Engineer: A tryptophan on one of the target's helices marks this site, amid hydrophobic and charged neighbours. The target is a perlucin-like protein from Saccostrea, possibly one domain of it: MMGNKLLFIFMFYGFGASARCPNHWIRYSNNCYLFVTRYPMEWIDAMTFCKAYGAKLAEIKSSSVNYFLKHEARRLTRGSGRYWLGAIDIFSEGVWKWTSSNTRVYYSNWGRGEPNNVGSKGEHCAQLFSSHKFAWNDGRCHERHNFICQKSA

The starting nanobody, numbered sequentially rather than by an antibody scheme, is: DVQLVESGGGSVQAGGSLRLSCAASGKILRSFSVGWFRQAPGKEREGVAAGLTGFYRTYYADSVKGRFTVSLDNAENTVYLQMNSLKPEDTALYYCAATNLFDFNLLSPPSYQYWGQGTQVTVSS

Co-folded model of the target and the binder:
């Protein structure tokens, strides 16, 4: 009932946050996304950067969000590129988790043959990768790449 | 579950060095973030040094920076705390702790699920 919502609004003092995203952030659904392309960072530094803006590395929990982020990454990328996402499997190989909630990744869009954990040090950080048409790839966490921050709108 | 056993504690003169060991059984420490903590009598347990697994990042309390170094030996499944230039105020019961959850607050005791029993370090002037 609409009347009950009005009564609760009066009781809680509206923290009237603007529905629009800050400058340079792109809104999709109830989230704002920042594509950082000019300052490639290692995964942990990218996460720290996003945290400084009240955000986290992007989490892709549905096909609609996946399509949106792939589309924007493709539009913003001139040539090859990779974008860090907020999932890792460092603590249990093959068990990918979103770092903000430490919850398991259920929806995924891994590129063909991914994740493959190639190399002696392993690949434990999730990314969008242009060579997979921006499907997901497991990358070496210490490599410096673009990244996507996400926060609530 | 992982079980942690500290060793290497003891008494040393100010300016001396000690190396503490944190040996693990049950699980491989490479899959954990490991921290060192200390507690002097009448004081709260405080973070000293920690390593964020998989990222080659180490964190140190300001009071120990430049003097203490944390390292991991995968072959021995053991984390070390090398303590140099020891001071009387470093006297405490030292614990190692481990977590398999991501957290930035690695010098904070609540971030850790697994704890050792501690090893005493005493630094005389």
């Amino acid at each position: 009932m609409m009347g009950n919502k009005l009564l609760f609004i009066f009781m809680f003092y509206g923290f009237g946050a603007s529905a629009r995203c800050p400058n340079h952030w792109i809104r999709y659904s109830n989230n704002c996304y920042l594509f950082v392309t000019r300052y490639p960072m290692e995964w942990i530094d990218a996460m720290t950067f996003c945290k400084a803006y009240g955000a986290k590395l992007a989490e892709i929990k549905s096909s609609s969000v996946n399509y949106f982020l792939k589309h924007e990454a493709r539009r913003l990328t001139r040539g090859s590129g990779r974008y860090w996402l907020g999932a890792i499997d460092i603590f249990s190989e093959g068990v990918w988790k979103w770092t903000s909630s430490n919850t398991r990744v259920y929806y995924s869009n891994w590129g063909r043959g991914e994740p493959n954990n190639v190399g002696s040090k392993g690949e434990h950080c999730a990314q969008l990768f242009s060579s997979h048409k921006f499907a997901w790839n497991d990358g070496r966490c210490h490599e410096r790449h673009n990244f996507i921050c996400q926060k609530s709108a | 579950d992982v079980q942690l056993v500290e060793s290497g504690g003891g008494s040393v003169q100010a300016g001396g060095s000690l190396r503490l060991s944190c040996a693990a059984s049950g699980k491989i420490l490479r899959s954990f973030s490991v921290g060192w903590f200390r507690q002097a009598p009448g004081k709260e347990r405080e973070g000293v040094a920690a390593g964020l697994t998989g990222f080659y990042r180490t964190y140190y309390a300001d009071s120990v920076k430049g003097r203490f170094t944390v390292s991991l030996d995968n072959a021995e499944n053991t984390v070390y705390l090398q303590m140099n230039s020891l001071k009387p105020e470093d006297t405490a019961l030292y614990y190692c702790a481990a977590t398999n959850l991501f957290d930035f607050n690695l010098l904070s005791p609540p971030s850790y699920q697994y704890w050792g029993q501690g090893t005493q370090v005493t630094v005389s002037s």

How do they meet?

Analyst: All structures and outcomes here are computed, not measured. The binder's Phe55 in CDR2 and Phe102 in CDR3 both rest against that tryptophan, the target's Trp43. The binder's Arg57 forms salt bridges with the target's Glu42 and Asp45.

Engineer: What does Ser31→Asp/Phe32→Asp/Gly54→Ile/Asn100→Trp do?

Analyst: Computed binding goes down sharply, and no reliable pose emerges. Three of these positions lay near the target's Phe91, where new carboxylates may be unwelcome, but the added bulk could also matter.

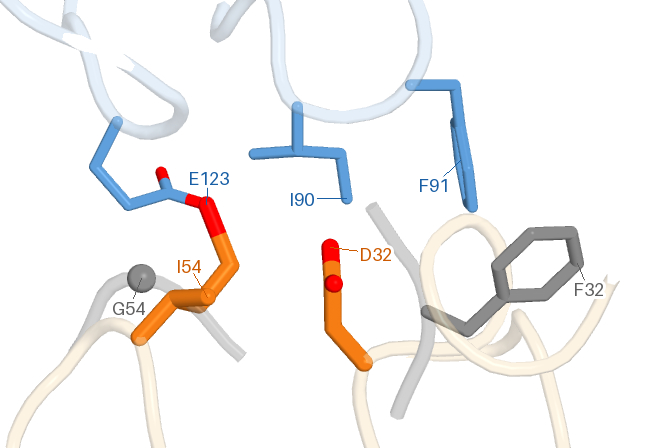
Gly54→Ile/Phe32→Asp near the target's Ile90 and Phe91, with old side chains gray, new ones orange and target residues blue. Each close-up shows one of several predicted models, with close polar atoms joined by dashes; only those that persist from model to model count as bonds in the text.

Engineer: And Thr53→Val/Gly54→Tyr/Arg57→Glu/Phe104→Arg?

Analyst: It is expected to reduce affinity greatly. There is no dependable pose, but repulsion is plausible: the binder's Glu57 would face two target acids, and its Arg104 would approach the target's Lys51.

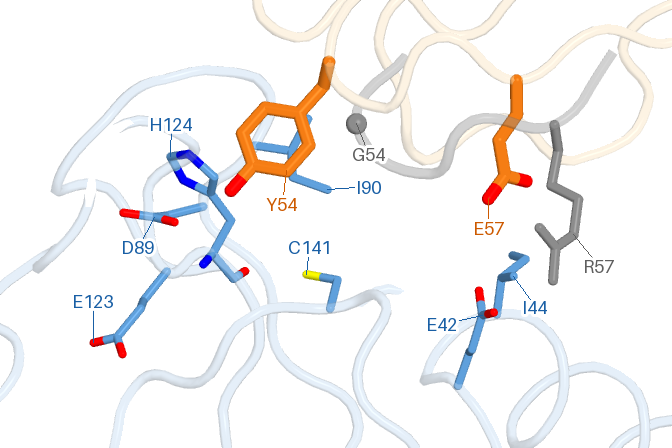
Gly54→Tyr/Arg57→Glu overlaid on the parent's pose, near the target's Glu42, Ile44 and Ile90.

Engineer: How does Ser33→Gly/Leu52→Tyr/Phe55→Trp/Thr99→Asn fare?

Analyst: It badly underperforms in silico, without settling on the target. The binder's Leu52 and Phe55 both leaned on the target's Ile44, so enlarging them together may crowd that spot.

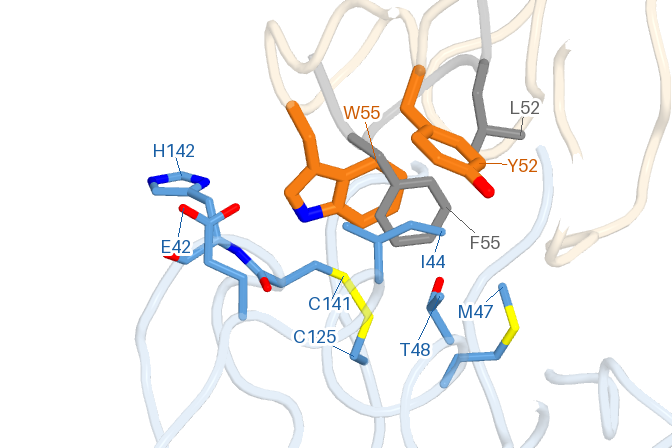
Phe55→Trp/Leu52→Tyr near the target's Ile44, Cys125 and Cys141.

Engineer: What about Gly54→Ala/Phe55→Thr/Leu101→Ile?

Analyst: This is expected to be a far weaker binder, and its placement is uncertain. Threonine probably cannot fill the hydrophobic patch that the binder's Phe55 covered, formed by the target's Trp43, Ile44, Ile90, Cys125 and Cys141.

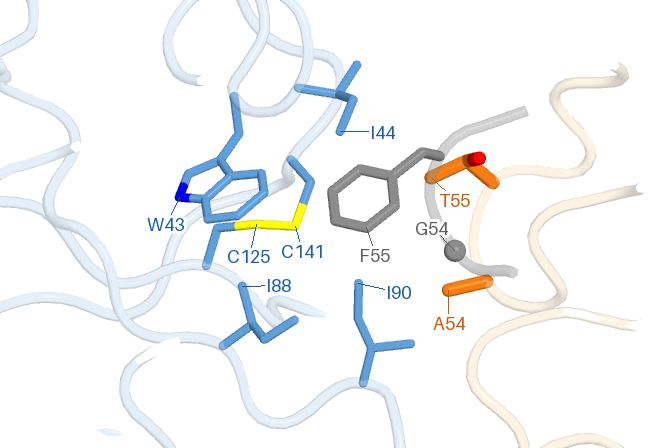
Phe55→Thr/Gly54→Ala overlaid on the parent's pose, near the target's Trp43, Ile44 and Ile90.

Engineer: What comes of Gly54→Tyr/Thr99→Ser/Phe104→Tyr/Leu106→Val?

Analyst: It is expected to enhance affinity, and becomes the parent sequence. Where glycine only grazed the target's Ile90, the binder's Tyr54 lies against Ile90, His124 and Cys141. Its Tyr104 keeps the target's Lys51 but loses Ile44 and Met47, while Ser99 and Val106 make no lasting contact. The binder's Phe32 replaces Asn100 against the target's Phe91, and Phe102 loses a backbone hydrogen bond. The new ring at 54 may explain the gain, though it also appeared in a much weaker combination.

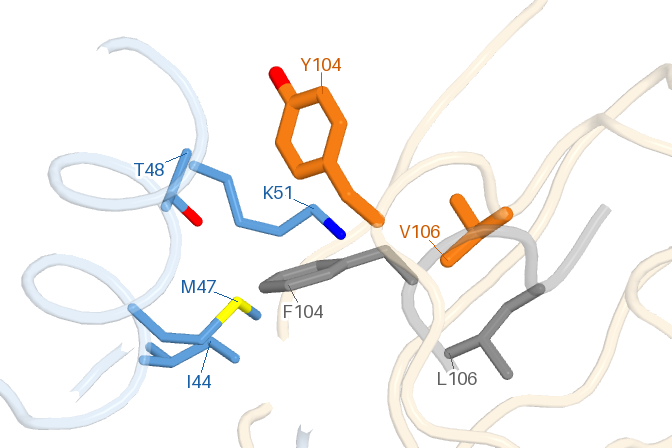
Phe104→Tyr/Leu106→Val near the target's Ile44, Met47 and Lys51.

Engineer: From that parent sequence, what about Ser31→Leu/Phe55→Trp/Leu101→His/Phe102→Met?

Analyst: Computed binding goes down. The binder's Trp55 loses the target's Cys141, while Met102 keeps the old ring's partners and adds the target's Phe91. The other two edits stay peripheral. Flexible methionine may fit less snugly than a ring, but no edit is isolated.

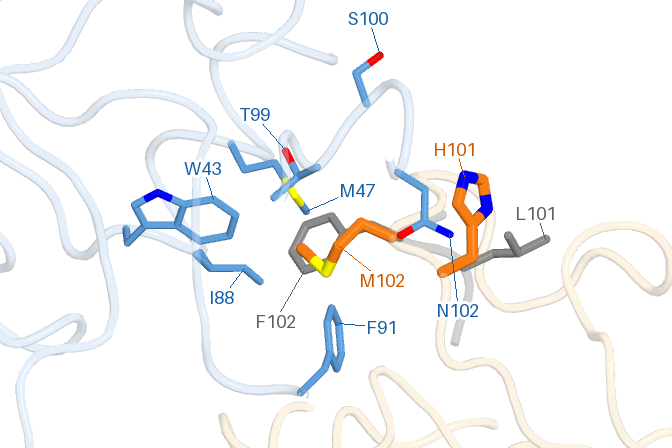
Phe102→Met/Leu101→His near the target's Trp43, Met47 and Asn102.

Engineer: And Ser31→Leu/Arg57→Glu/Asn100→Thr?

Analyst: It is predicted to be very harmful, leaving no credible pose. The binder's positions 31 and 100 only brushed the target's Phe91, so suspicion falls on the charge reversal opposite the target's Glu42 and Asp45.

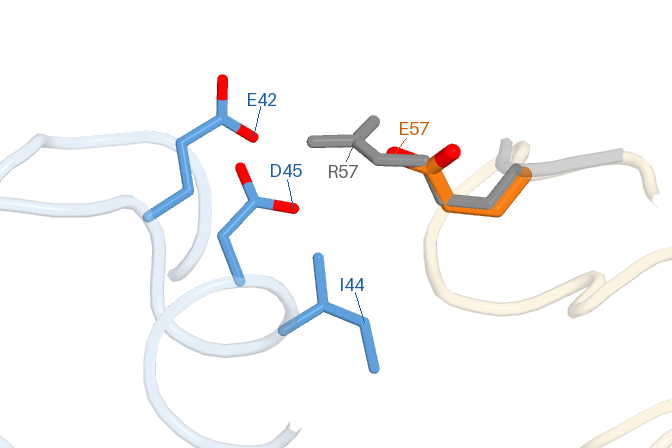
Arg57→Glu overlaid on the parent's pose, by the target's Glu42, Ile44 and Asp45.

Engineer: What happens with Ser31→Met/Phe32→Trp/Leu52→Phe/Tyr54→Phe?

Analyst: The set is predicted to be harmless but no improvement, so the parent sequence stays. The binder's Trp32 reaches the target's Trp43, Met47 and Ile88, but its Phe102 gives up Trp43 and Met47, suggesting a trade. The rings at 52 and 54 keep their predecessors' contacts, so the tyrosine hydroxyl looks dispensable.

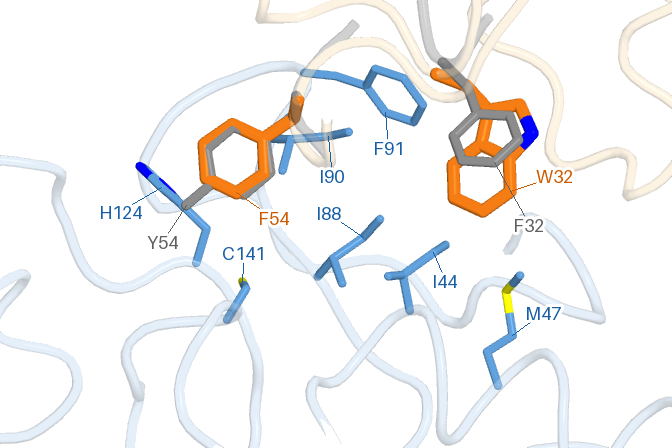
Tyr54→Phe/Phe32→Trp near the target's Met47, Ile90, Phe91 and His124.

Engineer: How about Phe55→Pro/Leu101→Phe/Phe102→Tyr/Tyr104→Phe?

Analyst: It underperforms heavily in silico, with no trustworthy pose. Both rings on the target's Trp43 change: proline removes one and constrains the backbone, while tyrosine brings a hydroxyl into hydrophobic surroundings. Either could contribute.

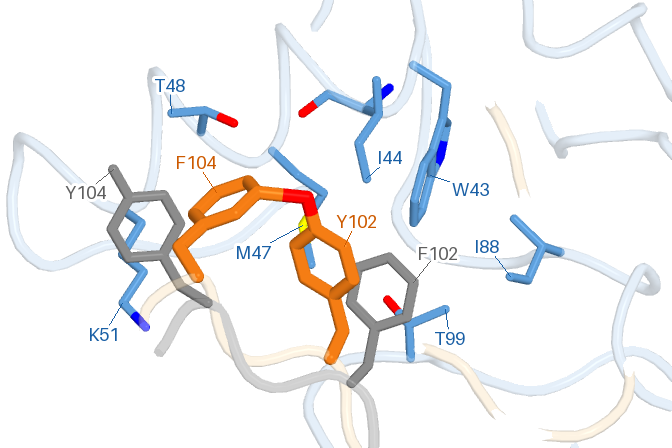
Phe102→Tyr/Tyr104→Phe near the target's Trp43, Met47 and Lys51.

Engineer: What of Leu29→Phe/Arg57→Lys/Leu101→Pro/Phe102→Tyr?

Analyst: Expect a weaker binder. Its Lys57 keeps the salt bridge to the target's Asp45 but loses Glu42 and Ile44. Its Tyr102 leaves the target's Trp43 and Ile88 and only skims Met47 and Thr99, perhaps because of the hydroxyl or the neighbouring proline.

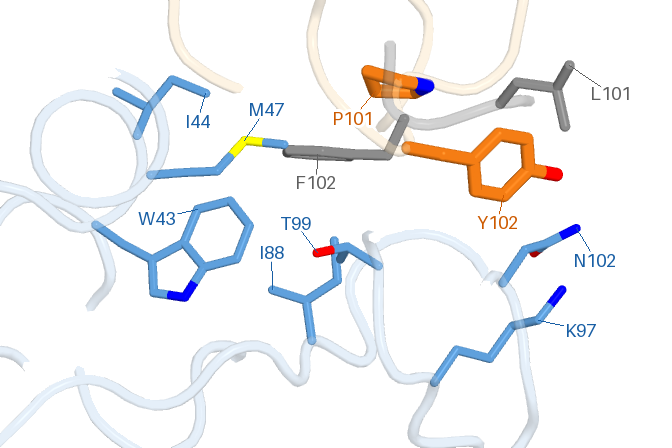
Phe102→Tyr/Leu101→Pro near the target's Trp43, Met47 and Thr99.

Engineer: And Phe55→His/Leu101→Pro/Tyr104→His?

Analyst: Computed binding drops steeply, and the pose is unresolved. Histidine is smaller and more polar than the binder's Phe55, so it probably suits the patch around the target's Trp43 poorly. The other edits could add to the loss.

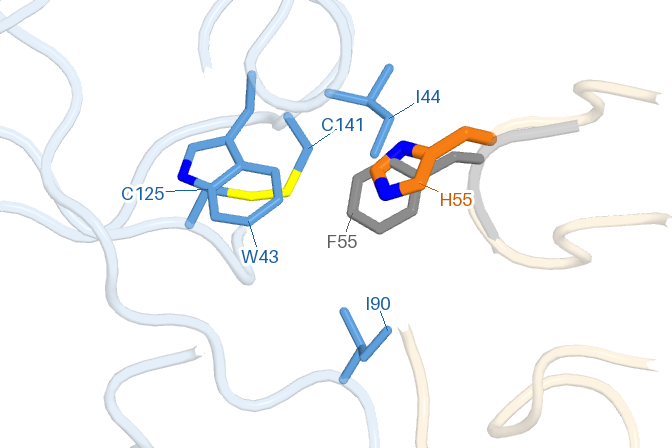
Phe55→His overlaid on the parent's pose, by the target's Trp43, Ile44 and Cys141.

Engineer: What does Arg30→Ile/Phe32→Tyr/Arg57→Gly/Tyr104→Leu give?

Analyst: It is expected to reduce affinity severely, with no convincing placement. Glycine cannot form the salt bridges of the binder's Arg57, and leucine removes the ring beside the target's Lys51. Their shares of the loss are unknown.

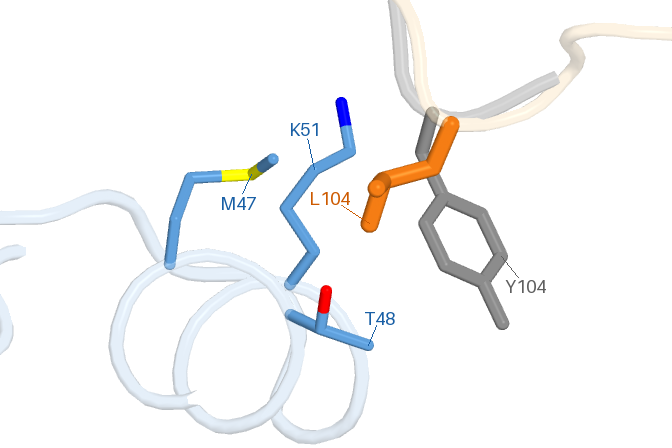
Tyr104→Leu overlaid on the parent's pose, by the target's Met47, Thr48 and Lys51.

Engineer: How does Leu29→Asn/Arg30→Val/Leu52→Pro/Arg57→Lys compare?

Analyst: It is predicted to be strongly harmful. The binder's Lys57 again pairs with the target's Asp45 but not Glu42, suggesting that arginine's broader charged group spans them better. The binder's Pro52 still meets the target's Ile44, so contacts hardly explain a drop this large.

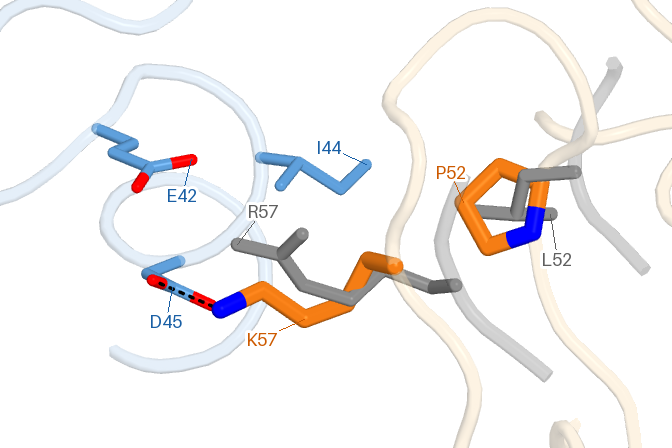
Arg57→Lys/Leu52→Pro near the target's Glu42, Ile44 and Asp45.

Engineer: What about Ser31→Val/Asp103→Asn/Pro110→Ser?

Analyst: It outperforms the parent sequence in silico and replaces it. The binder's Val31 still only grazes the target's Phe91, and the other two make no stable contact. Elsewhere, the binder's Leu101 settles against the target's Asn102, its Phe102 regains a backbone hydrogen bond to that residue, and its Asn105 hydrogen-bonds to the target's Lys51. The effect seems indirect, perhaps a repositioning of CDR3.

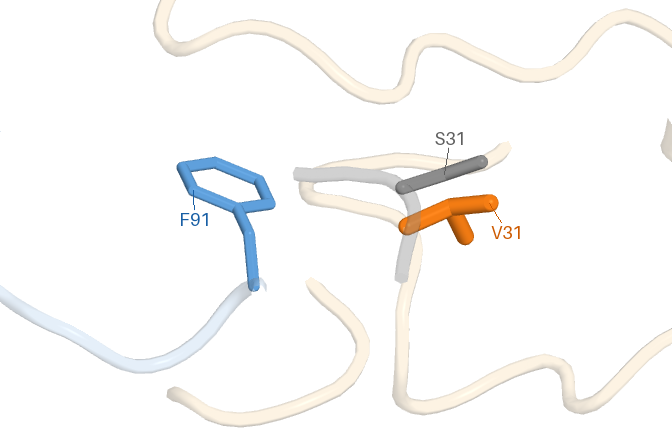
Ser31→Val beside the target's Phe91.

Engineer: And Arg57→His/Phe102→Thr/Asn105→Gln?

Analyst: Computed binding falls a long way. The binder's His57 swaps two salt bridges for a hydrogen bond to the target's Asp45. Its Thr102 hydrogen-bonds to the target's Thr99 backbone but abandons Trp43 and Met47. The binder's Gln105 and Tyr104 also lack the parent's hydrogen bonds to the target's Lys51. These losses probably compound.

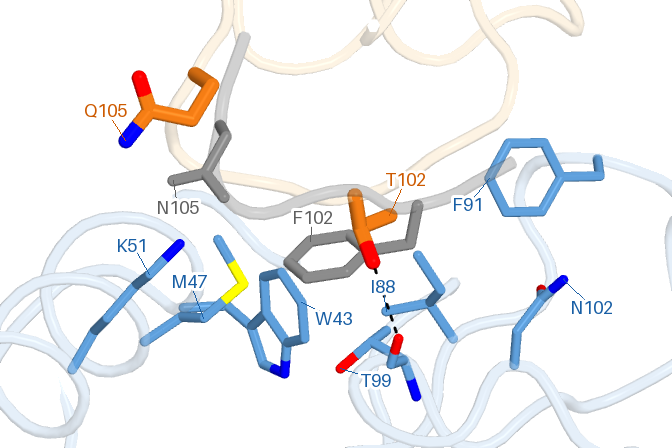
Phe102→Thr/Asn105→Gln near the target's Trp43, Lys51 and Thr99.

Engineer: Which design is best overall?

Analyst: The one carrying Ser31→Val/Gly54→Tyr/Thr99→Ser/Asp103→Asn/Phe104→Tyr/Leu106→Val/Pro110→Ser. It is expected to be a much stronger binder than the starting design, though its modelled interface is only moderately certain. Its sequence is: DVQLVESGGGSVQAGGSLRLSCAASGKILRVFSVGWFRQAPGKEREGVAAGLTYFYRTYYADSVKGRFTVSLDNAENTVYLQMNSLKPEDTALYYCAASNLFNYNVLSPSSYQYWGQGTQVTVSS

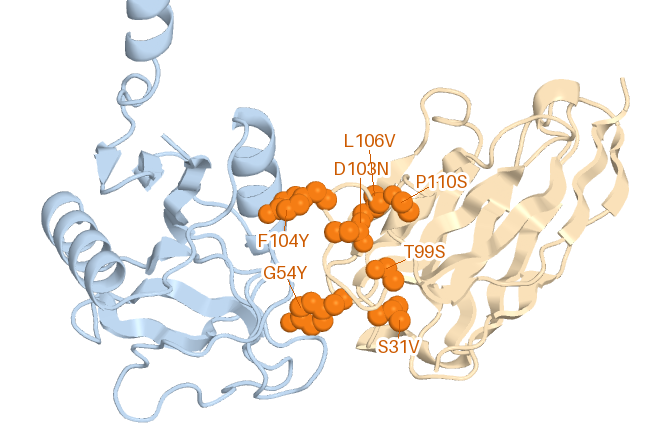
The final complex, target pale blue and binder pale orange, with side chains that differ from the start as orange spheres.

Engineer: What does this target want from a binder?

Analyst: The predictions favor phenylalanines at binder positions 55 and 102, against the target's Trp43 and its hydrophobic neighbours, and arginine at 57, spanning the target's Glu42 and Asp45. They also favor an aromatic ring at binder position 54, over the target's Ile90, His124 and Cys141, with Tyr104 and Asn105 engaging the target's Lys51. Hydrophobic side chains at binder positions 32 and 52 cover the target's Phe91 and Ile44 and seem to tolerate more bulk.

Since edits always come in groups, each preference is an inference. Still, every design that replaces the binder's Phe55, Arg57 or Phe102 underperforms in silico. The predictions argue against an acid at 57, and against small or polar substitutes for those two rings.